# Mutations in a minibinder for a DUF4368 domain-containing protein

The target is a DUF4368 domain-containing protein from Eubacteriales.

Target sequence: MYDIVLKDIREWAAMALADEQAVLEKVMEQQQVNSTVDYGLVEGKKRTIGKRLEEIDKVISRLYEDYALGRLAGTSIDNLLPKYQREQEELGKQLSALQEQSAEHDATEQNAGKWINLIRQYSNLKELNSCIINELITKILVGDKRRVNGEKVQSIEIHYRFIGNLTDSGNGETIQ

Starting binder sequence: GRATVEIDPDDFEEALMEFGSIMYAALYLAREKIEDIFGRPITIFELILMFKGPNRIVAEVEFEFN

Predicted structure:
């Protein structure tokens, strides 16, 4: 039987050489397992919150200025300031969470890019050796044989450098 | 039983060339080492092959004595 790992490497390499962007999208999709989040929407939310925080800073500054100049009664600032300060605190927390989410996405995308640049070099790979395996793969898991529809299926997981396990990589053959 | 064994990279390269399969090479070498250690034949149910650098290959094996 031909080596399942060699086949998987060649197939990913061929896809990456033919359409790098399609492979990137597939890798990013798998890396966001439970996410329905559109990261364009996350960036939009970050911008909206940033603008609102900027507006609040300006409003608070004007409240203090108008109070100091005698244009605003102390009772008015006592009523308004806490509302703006509470909104500022809440938005700051939301922004921090979104920034963290964006950083994780960006790091994942960088790792996917590194892997794609590496794997695309191997579209014509004829055989594996230790050097190539150490360059591309961190571990391989061979699981128990199971019966599916009366056929033995042995699971295999290939964990690639930078990106880990991919949905289509190392899924077991129906028969070994 | 459960065992962790080190696989000699030179032995792995030789077995990989002979079998043309990472899975068969790893299973062959891990079985050989474990059987040598215990002096009994085994059946391997699960293997995790880890590449921890150019000179270090580790296999974690779940097995049964025959």
């Amino acid at each position: 039987m031909y080596d399942i790992v060699l086949k998987d490497i060649r197939e990913w390499a061929a896809m990456a050489l033919a359409d790098e962007q399609a492979v990137l999208e597939k890798v990013m999709e798998q890396q966001q397992v439970n996410s329905t989040v559109d990261y364009g929407l996350v960036e939009g939310k970050k911008r909206t919150i940033g603008k609102r925080l900027e507006e609040i800073d300006k409003v608070i500054s004007r409240l203090y200025e108008d109070y100091a100049l005698g244009r605003l009664a102390g009772t008015s600032i006592d009523n308004l300031l806490p509302k703006y300060q509470r909104e500022q605190e809440e938005l700051g927390k939301q922004l921090s969470a979104l920034q963290e989410q964006s950083a994780e996405h960006d790091a994942t995308e960088q790792n996917a890019g590194k892997w794609i640049n590496l794997i695309r070099q191997y579209s014509n790979l004829k055989e594996l050796n230790s050097c190539i395996i150490n360059e591309l793969i961190t571990k391989i898991l061979v699981g128990d044989k199971r019966r599916v529809n009366g056929e033995k299926v042995q699971s295999i997981e290939i964990h690639y450098r930078f990106i880990g396990n991919l949905t289509d990589s190392g899924n077991g053959e129906t028969i070994q | 039983g459960r065992a962790t064994v080190e696989i000699d990279p030179d032995d792995f390269e030789e077995a990989l060339m002979e079998f043309g399969s990472i899975m068969y090479a790893a299973l062959y070498l891990a079985r050989e080492k474990i059987e040598d250690i215990f002096g009994r034949p085994i059946t391997i149910f699960e293997l995790i092959l880890m590449f921890k650098g150019p000179n270090r290959i580790v296999a974690e094996v779940e097995f049964e004595f025959n």

All structures and mutation effects here are computed predictions, not measurements.

1. With the starting binder as the reference, does predicted binding drop with arginine in place of Asp10 and glutamate in place of Ile48? No, it climbs. On the binder's second strand, Ile48 lies against the target's Leu141. Glu48 keeps that contact and also reaches the target's Lys139, forming a salt bridge. Position 10, in the first helix, has no lasting contact before or after, so the new charge pair is the likelier cause, though the mutations are not tested separately. This variant becomes the reference.

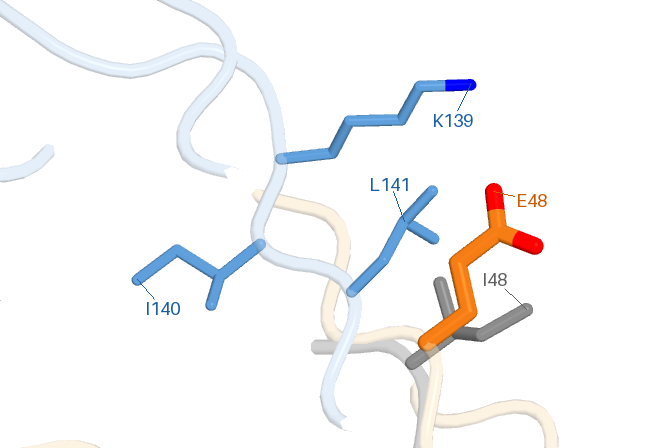
Glutamate in place of Ile48 near the target's Lys139, Ile140 and Leu141, with the old side chain gray, the new one orange and target residues blue. These views use one predicted model apiece and draw its polar contacts as dashes; the discussion ignores those that don't recur across predictions.

2. Do isoleucine in place of Met23 and asparagine in place of Leu47 compromise predicted binding? Yes, severely. In the reference, Met23 in the second helix and Leu47 in the second strand both touch the target's Val142, and Leu47 pairs with it through the backbone. The variant cannot be placed reliably on the target. Branched isoleucine may fit poorly, or polar asparagine may suit this greasy spot badly. Neither mutation is kept.

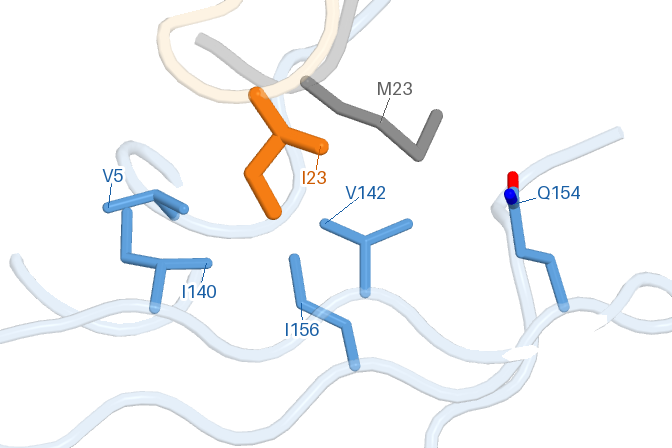
Isoleucine in place of Met23, laid onto the reference pose near the target's Ile140, Val142 and Ile156.

3. Do aspartate in place of Glu13, valine in place of Ile22 and threonine in place of Leu27 favour or disfavour predicted binding? They strongly favour it. In the first helix, Asp13 retains the hydrogen bonds to the target's Ser130 and the contact with Asn129, and now nestles against Ser130, as does the binder's Phe12. In the second helix, Val22 keeps a backbone bond to the target's Asp3 and contact with Val5, but gives up Leu128, Ile133 and Ile140. Thr27 loses a glancing contact with the target's Gln154, and the binder's Leu16 leaves Asn129. Shorter side chains may let the helices seat more closely, but no single mutation can take the credit. All three enter the reference.

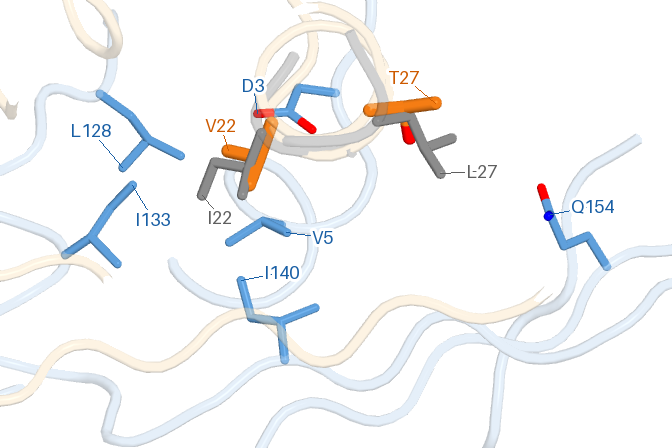
Valine in place of Ile22 and threonine in place of Leu27, with the target's Asp3, Val5, Leu128, Ile133, Ile140 and Gln154.

4. Is the binder predicted to attach better with serine in place of Asp13, serine in place of Glu48 and methionine in place of Phe51? No, far less well. No dependable arrangement emerges for the complex. The mutations remove the carboxylate that bonds to the target's Ser130, the charge that pairs with its Lys139, and the second-strand ring that rests on its Ile133 and Ile140. Any of these losses could matter, and the reference stands.

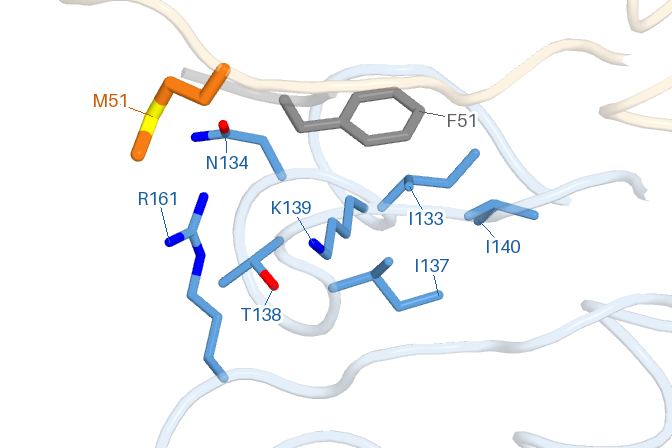
Methionine in place of Phe51, laid onto the reference pose beside the target's Ile133, Ile137 and Ile140.

5. Up, down or flat: where does predicted binding go with tryptophan in place of Leu47 and aspartate in place of Leu49? Down. The two leucines make backbone hydrogen bonds to the target's Val142 and Ile140, joining strand to strand. The variant adopts a different pose in which neither position holds on to the target. Aspartate is a poor strand former and tryptophan is bulky, so either might upset the pairing. Both are discarded.

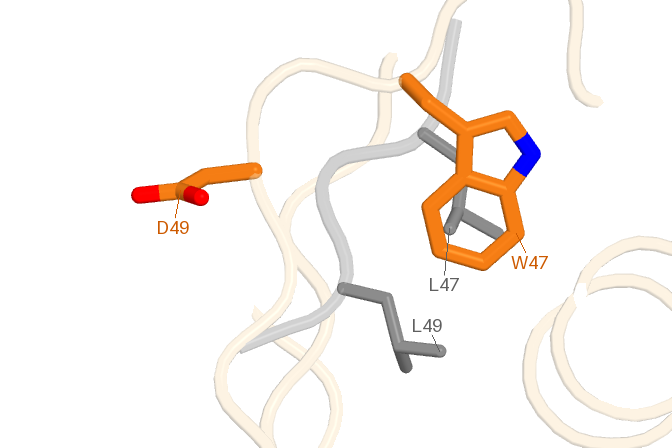
Tryptophan in place of Leu47 and aspartate in place of Leu49, with the old binder laid onto the new pose and no target residue near enough to draw.

6. Does predicted binding drop with tyrosine in place of Leu16, glutamine in place of Ser21 and aspartate in place of Glu46? Yes, sharply. Tyr16 touches the target's Leu128 just as leucine does, and Gln21, in a loop, gains contact with the target's Met1 and Asp3. On the second strand, Asp46 trades firm contact with the target's Gly143 for a light brush along Val142 to Asp144. The binder's Asp13 also sits less snugly against Ser130. These modest shifts do not readily explain so large a fall. The reference is unchanged.

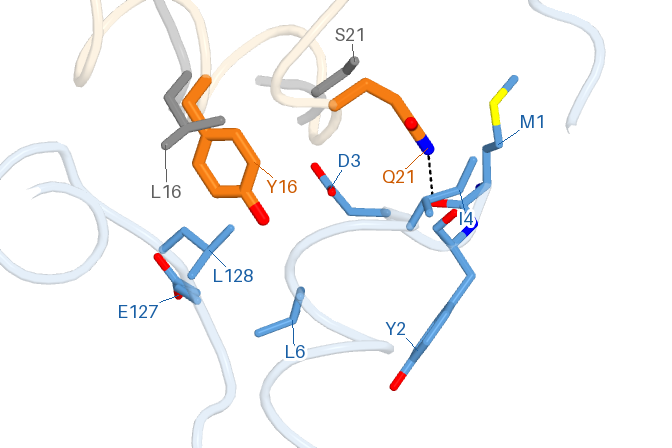
Tyrosine in place of Leu16 and glutamine in place of Ser21, near the target's Met1, Asp3 and Leu128.

7. Do lysine in place of Leu47 and valine in place of Phe51 compromise predicted binding? Yes, badly. Both positions keep their backbone pairing with the target's strand. Val51 touches the target's Ile133, Asn134 and Ile137, but loses Ile140 and a backbone bond to Arg161. The binder's Glu48 loses its salt bridge, its Gly53 loses a bond to the target's Asn134, and its Glu46 comes near the like-charged Asp144. New contacts from the binder's Leu49 and Ile57 do not compensate. Backbone pairing alone seems insufficient, and the variant is set aside.

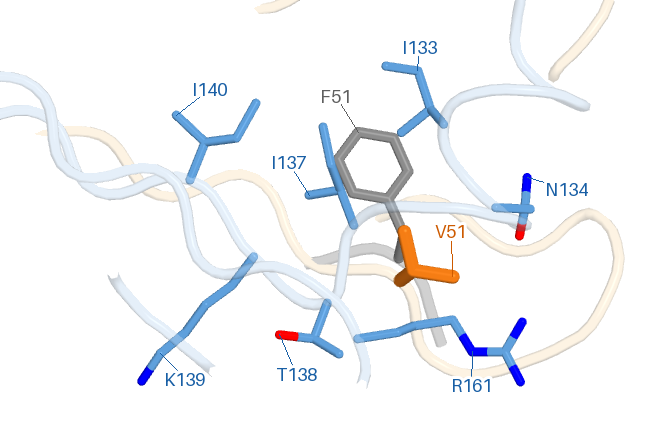
Valine in place of Phe51, among the target's Ile133, Asn134, Ile137, Ile140 and Arg161.

8. Do asparagine in place of Asp13, tryptophan in place of Leu47 and serine in place of Phe51 favour or disfavour predicted binding? They strongly disfavour it. The model finds no convincing way to dock this variant. Asparagine removes the charge beside the target's Ser130, tryptophan adds bulk where the binder pairs with Val142, and little, polar serine is unlikely to cover the target's isoleucines as phenylalanine does. The blame cannot be divided, and none is carried forward.

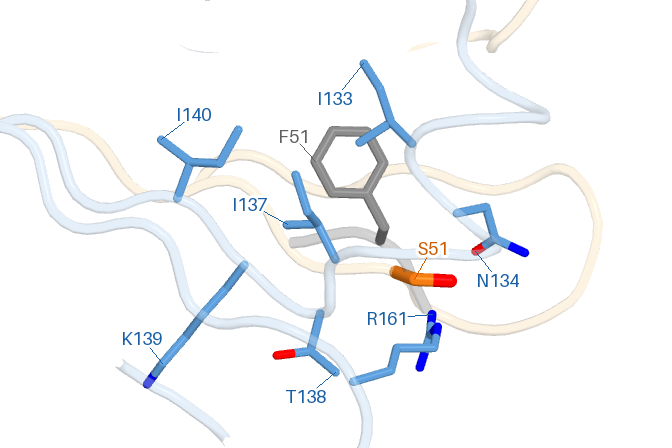
Serine in place of Phe51, laid onto the reference pose near the target's Ile133, Ile137 and Ile140.

9. Is the binder predicted to attach better with alanine in place of Met23 and arginine in place of Asp36? Yes, it is. Both positions lie in the second helix. Ala23 still reaches the target's Val142, so methionine's length appears unnecessary, while position 36 stays clear of the interface. An easier fit or the change in overall charge might help, but the unchanged contacts do not settle it. Both mutations join the reference.

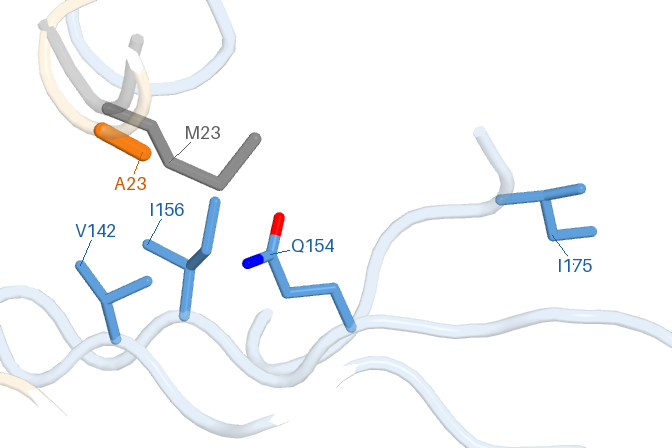
Alanine in place of Met23, with the target's Val142, Gln154, Ile156 and Ile175.

10. Up, down or flat: where does predicted binding go with glutamate in place of Tyr24, valine in place of Ile44 and asparagine in place of Phe45? Flat. In the second helix, Glu24 gains a salt bridge to the target's Lys145 and a hydrogen bond to Gln176, where tyrosine has no regular partner. On the second strand, position 44 remains out of contact, and Asn45 preserves the backbone bond to the target's Asp144. The added polar contacts bring no net gain, so the reference stays.

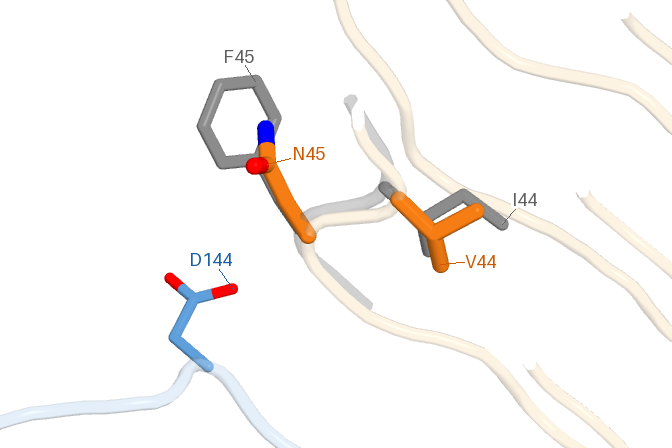
Asparagine in place of Phe45 and valine in place of Ile44, beside the target's Asp144.

11. Does predicted binding drop with isoleucine in place of Thr4 and asparagine in place of Phe45? No, it holds steady. Position 4, on the first strand, does not engage the target with either side chain. Asn45 now only grazes the target's Gly143 and Asp144, without the backbone bond, which suggests that this end of the pairing contributes little. The mutations are not adopted.

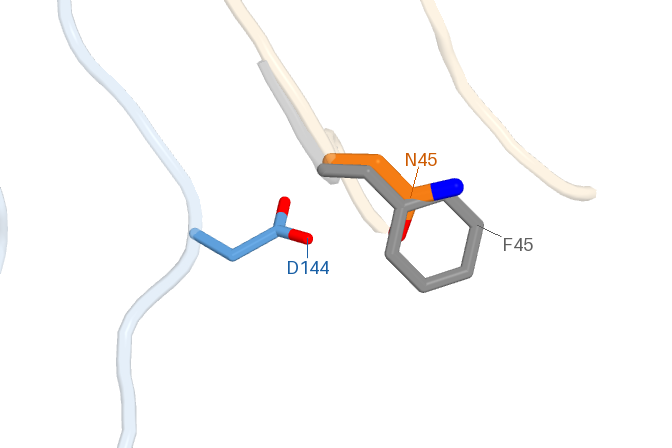
Asparagine in place of Phe45, next to the target's Asp144.

12. Do methionine in place of Ala23 and tyrosine in place of Glu48 compromise predicted binding? Yes, heavily. The variant has no trustworthy pose. Methionine undoes one mutation from step 9 beside the target's Val142, but earlier references dock with it present. Suspicion therefore falls more on tyrosine, which puts a bulky, uncharged ring where glutamate pairs with the target's Lys139 and lies against Leu141. The reference is retained.

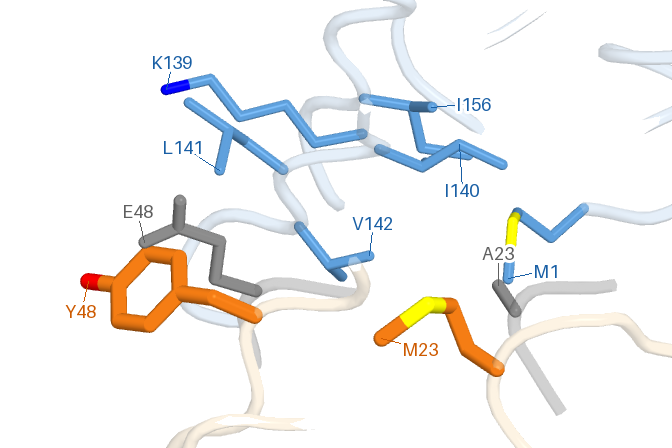
Methionine in place of Ala23 and tyrosine in place of Glu48, with the target's Lys139, Leu141 and Val142.

13. Do glutamate in place of Tyr24 and asparagine in place of Phe45 favour or disfavour predicted binding? They do neither. Asn45 keeps the backbone bond to the target's Asp144, while the binder's Val22 loses its packing against Asp3. Glu24 finds no stable partner this time, so its contacts in step 10 look unreliable. Nothing is carried forward.

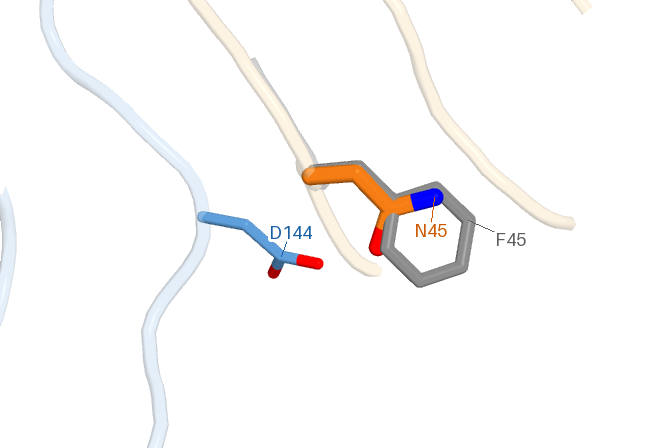
Asparagine in place of Phe45, shown with the target's Asp144.

14. Is the binder predicted to attach better with isoleucine in place of Ala3 and asparagine in place of Phe45? No, about as before. Position 3, on the binder's first strand, stays off the interface, and Asn45 merely skims the target's Gly143 and Asp144. Every variant with Asn45 comes out level, with or without the backbone bond, so the ring here appears dispensable. The reference remains.

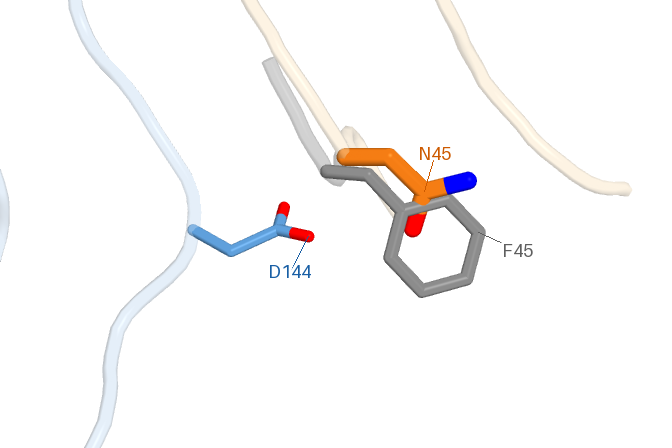
Asparagine in place of Phe45, alongside the target's Asp144.

15. Up, down or flat: where does predicted binding go with methionine in place of Phe12, arginine in place of Leu16 and tryptophan in place of Phe51? Far down. In the first helix, Phe12 rests on the target's Ser130 and Ile133, whereas Met12 only brushes Ser130. Arg16 adds a hydrogen bond to the backbone of the target's Leu128 and contact with Asn129. Trp51 spreads onto the target's Ile137 and Ile140 but loses the bond to Arg161, and the binder's Val22 again loses its packing against Asp3. The new contacts may fail to make up for the lost ring at position 12, though that mutation is never isolated. The variant is dropped.

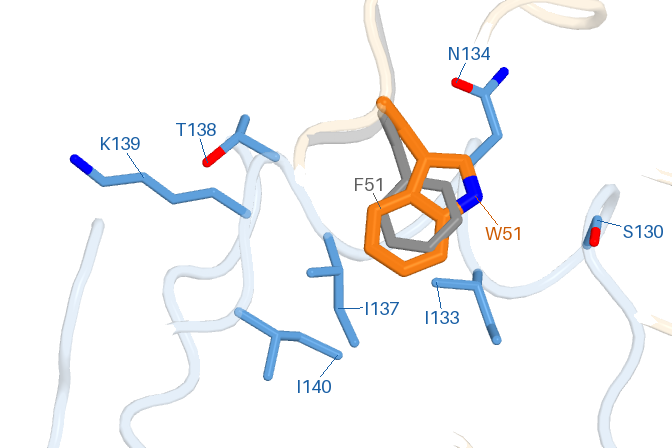
Tryptophan in place of Phe51, among the target's Ile133, Asn134, Ile137 and Ile140.

The best design is the reference from step 9, which has a confidently modelled interface and is predicted to bind far better than the start. It carries Arg10, Asp13, Val22, Ala23, Thr27, Arg36 and Glu48.

Final binder sequence: GRATVEIDPRDFDEALMEFGSVAYAATYLAREKIERIFGRPITIFELELMFKGPNRIVAEVEFEFN

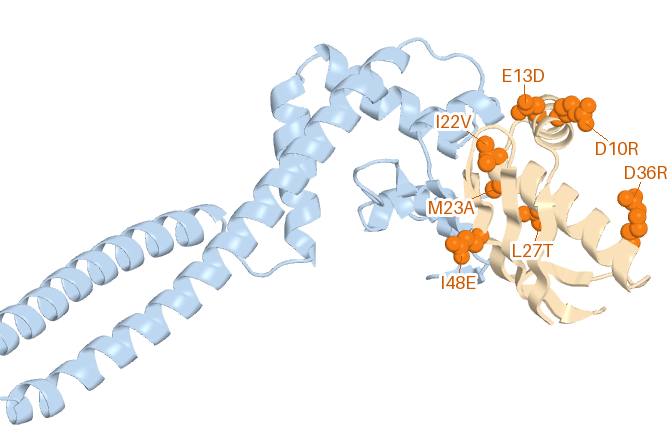
The whole final complex, with the target pale blue, the binder pale orange and the side chains that differ from the start as orange spheres.

For this target, the predictions favour a binder strand whose Leu47, Leu49 and Phe51 pair through the backbone with the target's Val142, Ile140 and Thr138, with glutamate at binder position 48 meeting the target's Lys139. They also favour phenylalanines at binder positions 12 and 51 over the target's Ile133, aspartate at 13 bonding to the target's Ser130, and leucine at 16 against its Leu128. Compact nonpolar residues at binder positions 22 and 23 suit the target's Val5 and Val142, while positions 3, 4, 24, 44 and 45 appear tolerant.

The predictions argue against replacing Phe12, Leu16 or Phe51, removing the acids at 13 and 48, or putting polar, charged or bulkier residues at 47 and 49. Because mutations always come in groups, these preferences are inferred rather than established position by position.